The target is a bacterial HTH cro/C1-type domain-containing protein, possibly represented here by a single domain.

Target sequence: MKSLPNIHPGEVLLEEFIVPLGISQNALARATGVPPRRINEIVLGKRSVTADTAVRLAAALGTSERFWLGLQADYDLEEAHRALGPAVDRIARIAA

Starting binder sequence: MRRIRLDSLAAQFMRLQRKEDLDEDDLVEMEALYQYYRARPKSPREGERLDKIFPLLFEDVVDQILRRRR

Co-folded model of the target and the binder:
């Protein structure tokens, strides 16, 4: 199986919402009340989705707030696994 | 005919999430929509995105159904 490239929440925002809905990044920024640069940086994968942004995106786009935070958590966990690599396998389970 | 063919799985799930009477039939519809898009992705990358977003969107609707049944 080939390695899967990590999927940033910004890619999902762009490809699954902004583009198919036919809206601009500026229109989304106005709807959410955030600076357009924040939307653009998220879309480019340069900025994570914080809880504040997740609440705003959920309200504007009709998703749950947990949808955006879930995407961010998945991204962050995959990045952490890539950085740790085999080290994670050496962590002993605490005996119950 | 392009429009109703569901330009995006996410757009269809936004529509579903605004319904006030969600039930198990909507979950069946969500899974069928996912299978439809997954079988014909516009690119391999779209397939990977669908695999990431579907469980989250599905869980959202399950949560809405459970909250409404209290």
């Amino acid at each position: 199986m080939k390695s899967l490239p990590n999927i940033h929440p910004g890619e999902v925002l762009l490809e699954e919402f902004i583009v198919p809905l036919g809206i601009s990044q500026n229109a989304l920024a106005r709807a959410t009340g955030v600076p357009p640069r924040r939307i653009n940086e998220i879309v480019l994968g340069k900025r994570s989705v914080t809880a504040d942004t997740a609440v705003r995106l959920a309200a504007a786009l009709g998703t749950s707030e947990r949808f955006w935070l879930g995407l961010q958590a998945d991204y962050d966990l995959e990045e952490a696994h890539r950085a740790l690599g085999p080290a994670v396998d050496r962590i002993a389970r605490i005996a119950a | 005919m392009r429009r109703i063919r569901l330009d995006s799985l996410a757009a269809q799930f936004m529509r579903l999430q605004r319904k006030e009477d969600l039930d198990e039939d909507d979950l069946v519809e969500m899974e069928a929509l996912y299978q439809y898009y997954r079988a014909r992705p516009k690119s391999p990358r779209e397939g990977e995105r669908l695999d990431k977003i579907f469980p989250l969107l599905f869980e959202d609707v399950v949560d809405q159904i459970l909250r409404r049944r209290r």

All structures and outcomes described here come from computation, and no affinity has been measured.

The first design makes the changes R45→Q, L56→I and D63→N in the binder's third helix. R45 hydrogen-bonds to the backbone of target P5 and N6, lies against P5 and I7, and forms a salt bridge with E11. L56 rests on target F67, G70 and L71, and D63 pairs with target R66. With these changes in the binder, predicted affinity falls sharply. I56 keeps the leucine's partners and N63 only grazes R66. Q45 hydrogen-bonds to E11 but loses the backbone bonds and the charge pairing, a plausible cost, although no change is isolated.

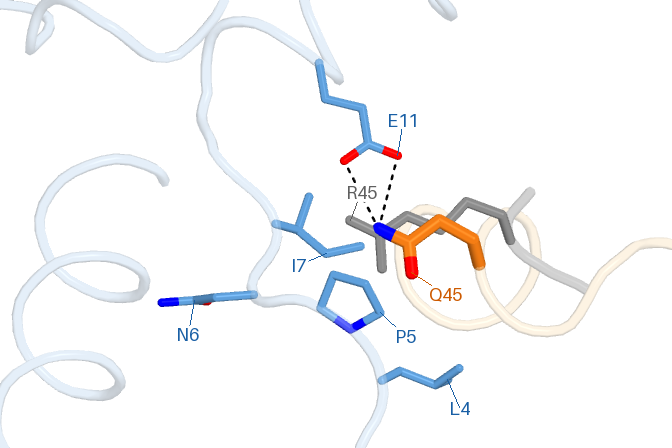
R45→Q near target P5, N6, I7 and E11, with the old side chain gray, the new one orange and target residues blue. Dashes in these pictures mark polar contacts in a single prediction; only those that persist from model to model count as bonds in the text.

The next design combines A10→K and R45→E. A10, in the first helix, sits against target E16 and F17, while R45 bridges to target E11. The pair is predicted to hurt binding severely, and no reliable complex emerges. Glutamate at 45 would face a like charge, and lysine may be too long for position 10.

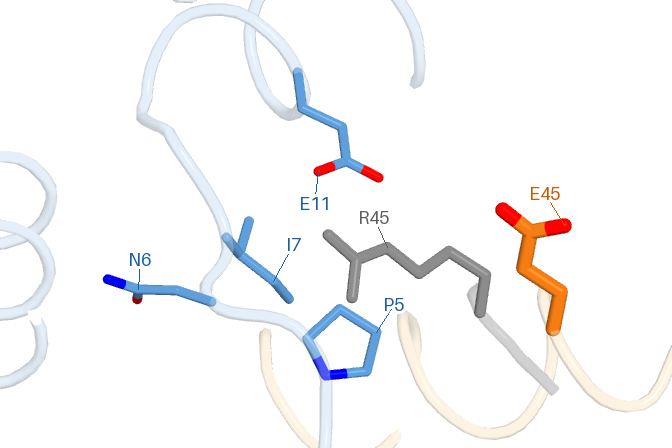
R45→E with target P5, N6, I7 and E11.

R45→F, on its own, replaces the arginine that holds the target's P5–N6 backbone and E11. The variant shows greatly reduced predicted binding, and its placement on the target is uncertain. An aromatic ring offers neither charge nor hydrogen-bond donors, so this site probably needs more than hydrophobic bulk.

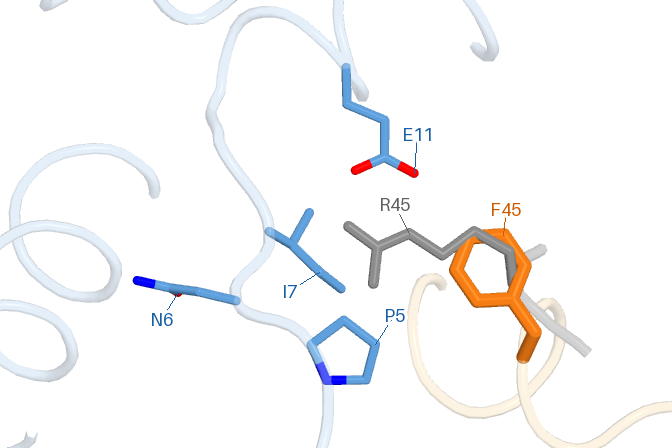
R45→F beside target P5, N6, I7 and E11.

K52→R and D63→Q alter the third-helix lysine that touches target I7 and the aspartate paired with target R66. The modelled effect on binding is a probable improvement, and this becomes the best design so far. R52 hydrogen-bonds to target N6 and the backbone of I7 and lies against I7 and D74, whereas Q63 has no lasting contact. Arginine's broader, donor-rich tip is the likelier source of the gain, and the R66 salt bridge appears dispensable.

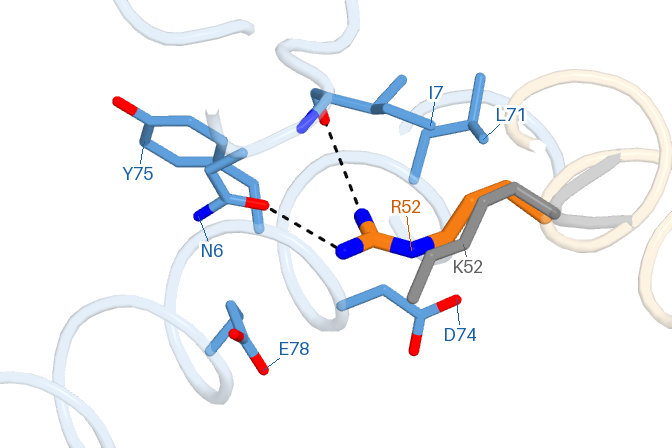
K52→R among target N6, I7, L71 and D74.

R49→Y comes with L56→I. In the third helix, R49 runs along target I7, E11 and E15 and forms salt bridges with E11 and E16, while L56 covers target F67, G70 and L71. Relative to the best design so far, the predicted interaction is weaker. Y49 fits against I7, E11, V12 and E16 and hydrogen-bonds to E16, and I56 keeps the same neighbors. A neutral hydroxyl probably cannot replace a positive charge among these glutamates, though I56 may contribute.

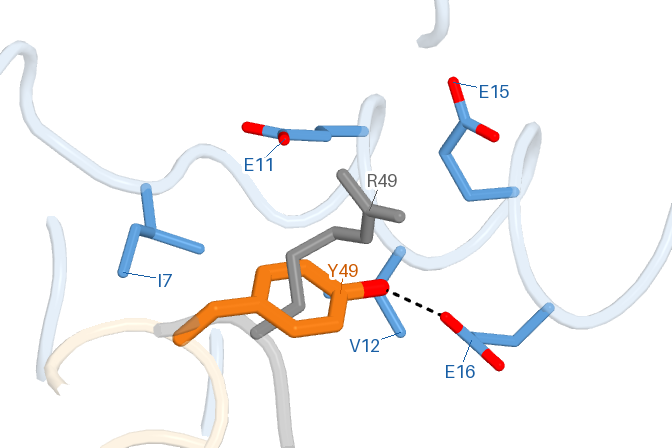
R49→Y with target I7, E11, V12, E15 and E16.

Another design carries F13→M, M14→F and R49→V. In the first helix, F13 makes no regular contact and M14 now touches target L21; R49 pairs with target E11 and E16. Together the changes lower predicted affinity. M13 stays out of contact, F14 reaches target F17, T63 and F67, and V49 retains only I7. The lost salt bridges may outweigh any benefit from the new aromatic packing.

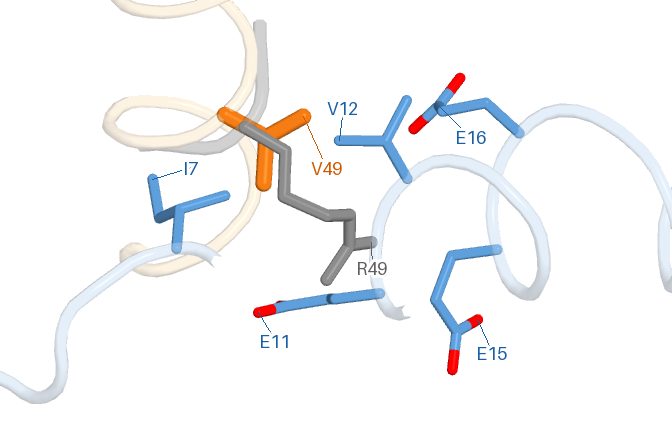
R49→V near target I7, E11, E15 and E16.

A10→D, F13→Q and I53→N are made together. A10 touches target F17, F13 lies outside the contact surface, and I53, in the third helix, sits on target V12 and F67. In the model, the combination seems to hurt binding badly, leaving no trustworthy bound arrangement. Polar groups at 10 and 53 would be costly to bury against nonpolar side chains, and D10 might also be repelled by target E16.

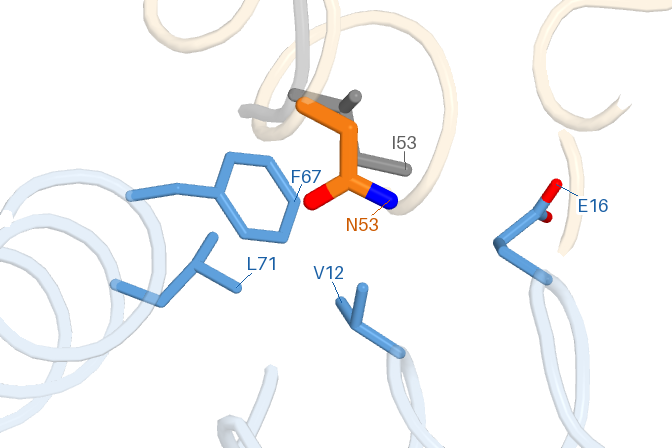
I53→N near target V12, E16, F67 and L71, with the variant laid onto the earlier design's pose.

A10→P, M14→L and Q17→E all fall in the first helix, where A10 meets target F17, M14 meets target L21 and Q17 brushes target G62. This variant shows essentially unchanged predicted binding and is not carried forward. P10 contacts target E16 and F17, L14 contacts F17 and T63, and binder E17 only skims S64. Positions 10 and 14 remain nonpolar, which may explain the tolerance.

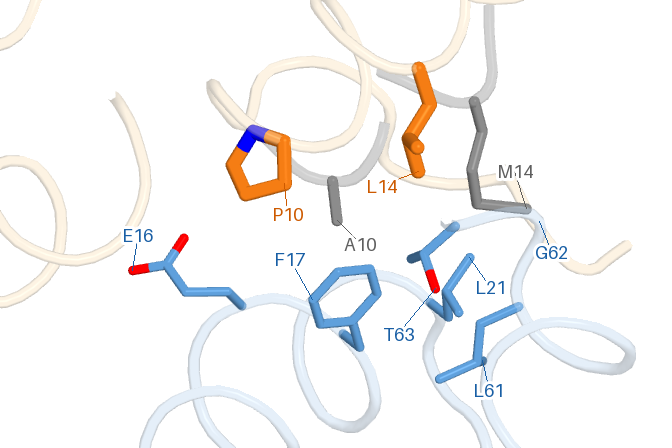
M14→L and A10→P with target E16, F17, L21 and T63.

F13→Q, at a position without a stable target contact, accompanies R45→H, at the arginine that binds the target's P5–N6 backbone and E11. The computed result is a probable impairment of binding. Q13 remains out of contact. H45 lies on P5, I7 and E11 and hydrogen-bonds to E11, but the backbone bonds and salt bridge disappear, likely because histidine is shorter and mostly neutral.

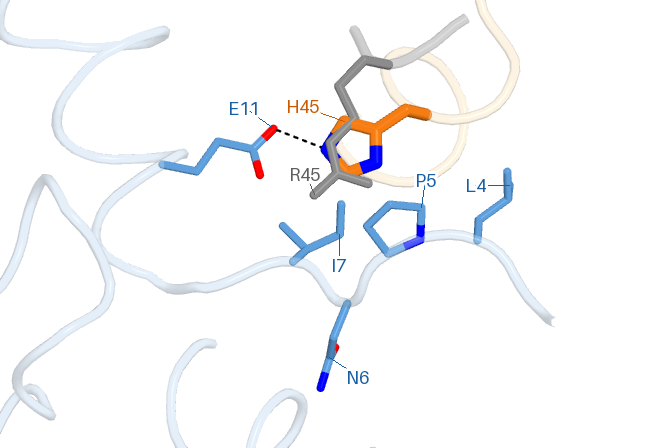
R45→H beside target P5, N6, I7 and E11.

E48→A trims a third-helix glutamate that leans on target L4. Compared with the best design so far, the predicted interaction is neither stronger nor weaker, and E48 stays. A48 loses L4 and only grazes target I7, suggesting that this peripheral contact contributes little.

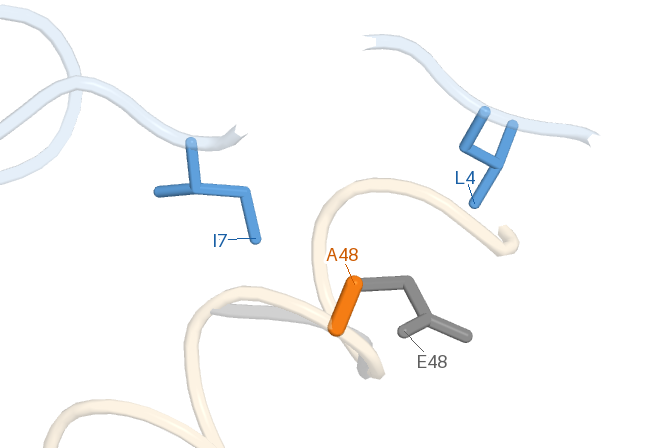
E48→A with target L4 and I7.

D51→E changes a residue that does not engage the target, and R52→K restores lysine in place of the arginine bonded to target N6 and I7. With both in the binder, predicted affinity falls. E51 gains no contact, and K52 loses the hydrogen bonds, lying only loosely near target I7, L71 and D74. This supports the inference that position 52 benefits from arginine's shape and donors as well as its charge.

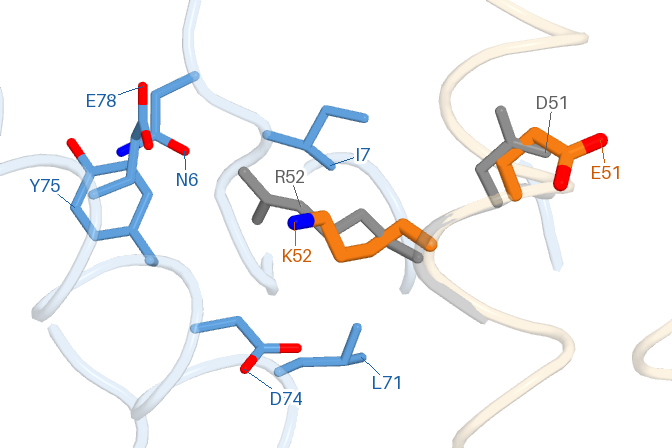
R52→K and D51→E near target N6, I7, L71 and D74.

A11→L enlarges a first-helix alanine that has no consistent contact with the target. The change is predicted to help binding, and it joins the best design so far. L11 settles against target F17, P20 and L21, and binder M14 also touches target T63. As this is the only change, the gain belongs to leucine, which probably covers a hydrophobic patch that alanine cannot reach.

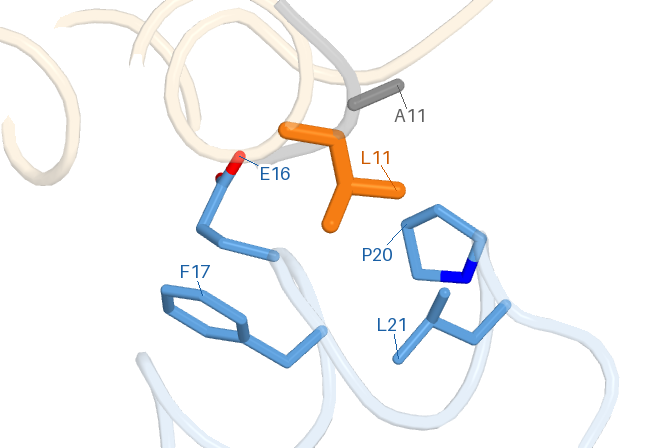
A11→L with target E16, F17, P20 and L21.

R49→H and I53→Y replace the arginine paired with target E11 and E16 and the isoleucine resting on target V12 and F67. The variant shows much poorer predicted binding. H49 hydrogen-bonds to E16 without either salt bridge, Y53 touches V12 and E16 but not F67, and binder R52 loses its bond to target N6. The loss of charge and an oversized ring at 53 could both be responsible.

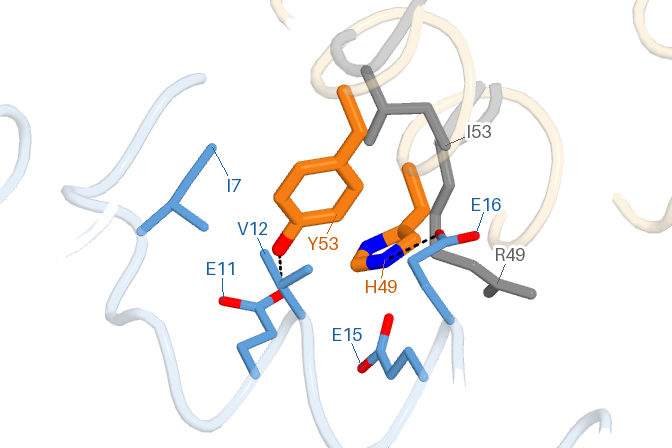
R49→H and I53→Y near target I7, E11, V12, E15 and E16, with the old binder laid onto the new pose.

L11→Y, R49→E and I53→V alter the residues that contact, respectively, the target's F17–P20–L21 patch, its E11 and E16, and its V12 and F67. The prediction is a severe impairment, with no dependable model of the complex. Placing a negative charge among the target's glutamates is the most evident liability, but the tyrosine and valine cannot be judged separately.

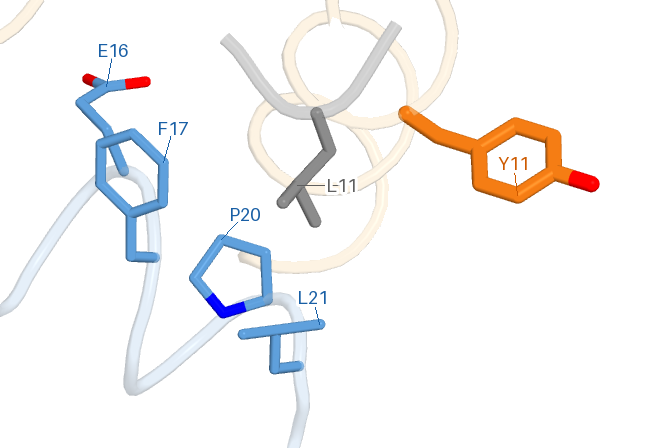
L11→Y near target F17, P20 and L21, with the variant laid onto the earlier design's pose.

R45→M substitutes a long, uncharged side chain for the arginine that binds the target's P5–N6 backbone and E11. Relative to the best design so far, it makes the predicted interaction weaker. M45 still lies along target P5, I7 and E11, but without the hydrogen bonds or salt bridge. New bonds from the backbone of binder L9 and A10 to target E16 do not compensate, implying that arginine's polar tip matters beyond its packing.

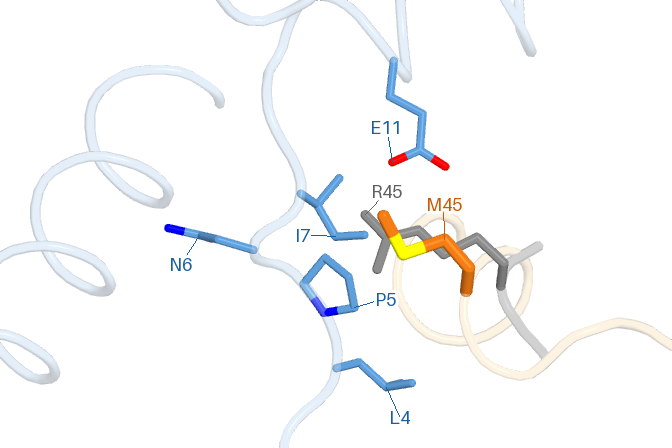
R45→M with target P5, N6, I7 and E11.

M14→V, A39→E and P44→E span all three helices. M14 touches target F17 and T63, while A39 and P44 have no persistent contacts. With these changes, predicted affinity rises, and all are carried forward in the best design so far. V14 keeps F17 and T63 and adds target G62, E44 reaches target L4, and E39 stays clear of the target. Compact valine may fit more closely, but the gain cannot be assigned to one change.

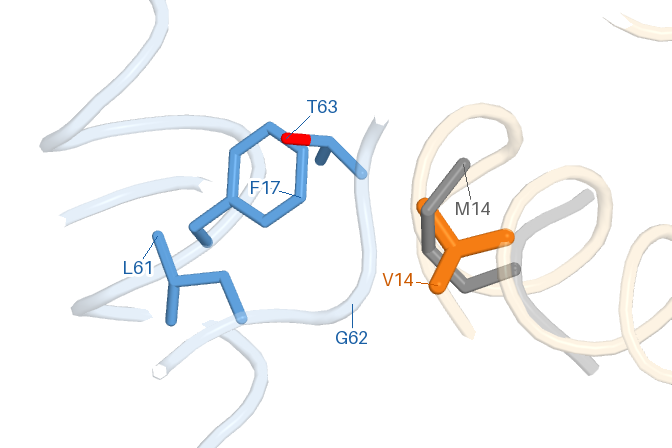
M14→V with target F17, L61, G62 and T63.

R2→V changes a residue in the binder's N-terminal loop that makes no steady contact. It seems not to matter for predicted binding and is not retained. V2 is likewise away from the target, which probably explains the indifference.

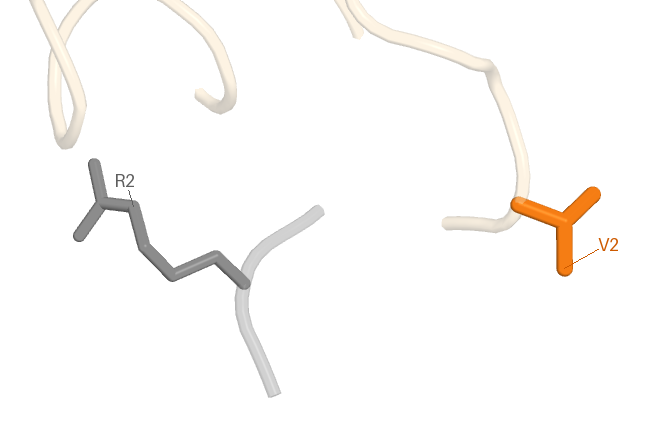
R2→V, with the old binder laid onto the new pose and no target residue close enough to draw.

E44→A shortens the third-helix glutamate that touches target L4. The variant shows about the same predicted binding, so E44 remains. A44 loses the contact, again suggesting that L4 offers little. The earlier gain is therefore unlikely to depend on this glutamate, although removing proline could have mattered.

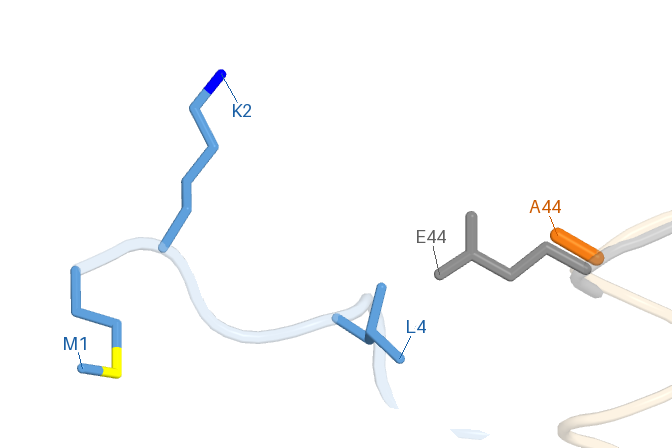
E44→A near target M1, K2 and L4.

L11→F, V14→D and I53→A change the leucine on target F17, P20 and L21, the valine on target F17, G62 and T63, and the isoleucine on target V12 and F67. The modelled outcome is a large impairment of binding. F11 moves to G62, D14 only skirts T63 and S64, and A53 keeps just F67. Binder S8 also loses its hydrogen bond to the backbone of target E16. The first helix appears to shift as hydrophobic packing is lost, with no single change identifiable as the cause.

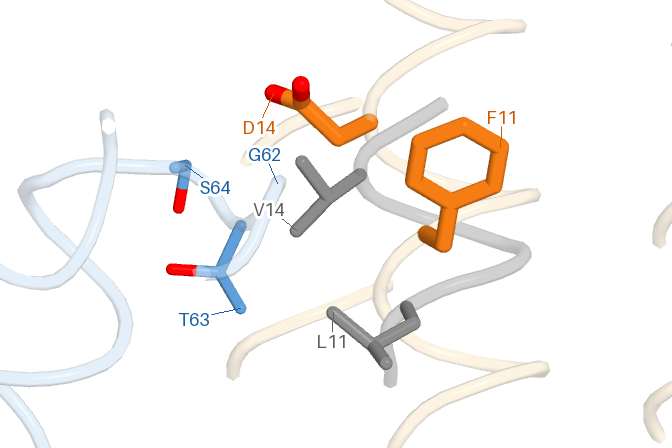
V14→D and L11→F near target G62, T63 and S64, with the old binder laid onto the new pose.

The best design overall carries A11→L, M14→V, A39→E, P44→E, K52→R and D63→Q. It is predicted to bind far better than the starting design, with a confidently modelled interface.

Its sequence is: MRRIRLDSLALQFVRLQRKEDLDEDDLVEMEALYQYYRERPKSEREGERLDRIFPLLFEDVVQQILRRRR

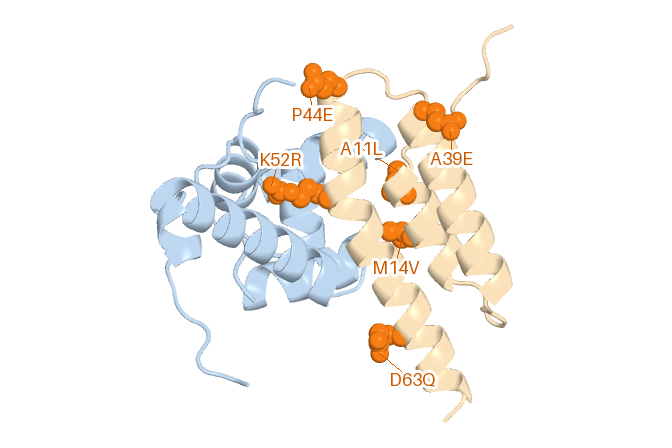
The final complex, with the target pale blue, the binder pale orange and side chains that differ from the start as orange spheres.

For this target, the predictions favor arginines at binder positions 45, 49 and 52. R45 binds the target's P5–N6 backbone and E11, R49 pairs with E11 and E16, and R52 hydrogen-bonds to N6 and the I7 backbone. The evidence is most direct at 45, where single replacements are unfavorable; 49 and 52 vary only alongside other changes.

They also favor nonpolar side chains over the neighboring hydrophobic surface: leucine at binder 11 for target F17, P20 and L21, compact residues at 10 and 14 beside F17, and isoleucine at 53 for V12 and F67. Binder L56 and L57 also cover target F67, while binder S8 and D60 hydrogen-bond to the target's E16 backbone and S64, respectively, although none of these is tested alone. Binder positions 2, 44 and 48 tolerate the small nonpolar replacements tried. The predictions argue against neutral or acidic replacements at 45 and 49 and lysine at 52 and, less certainly, against charges at 10 or 14, aromatic rings at 11, and polar, smaller or bulkier residues at 53.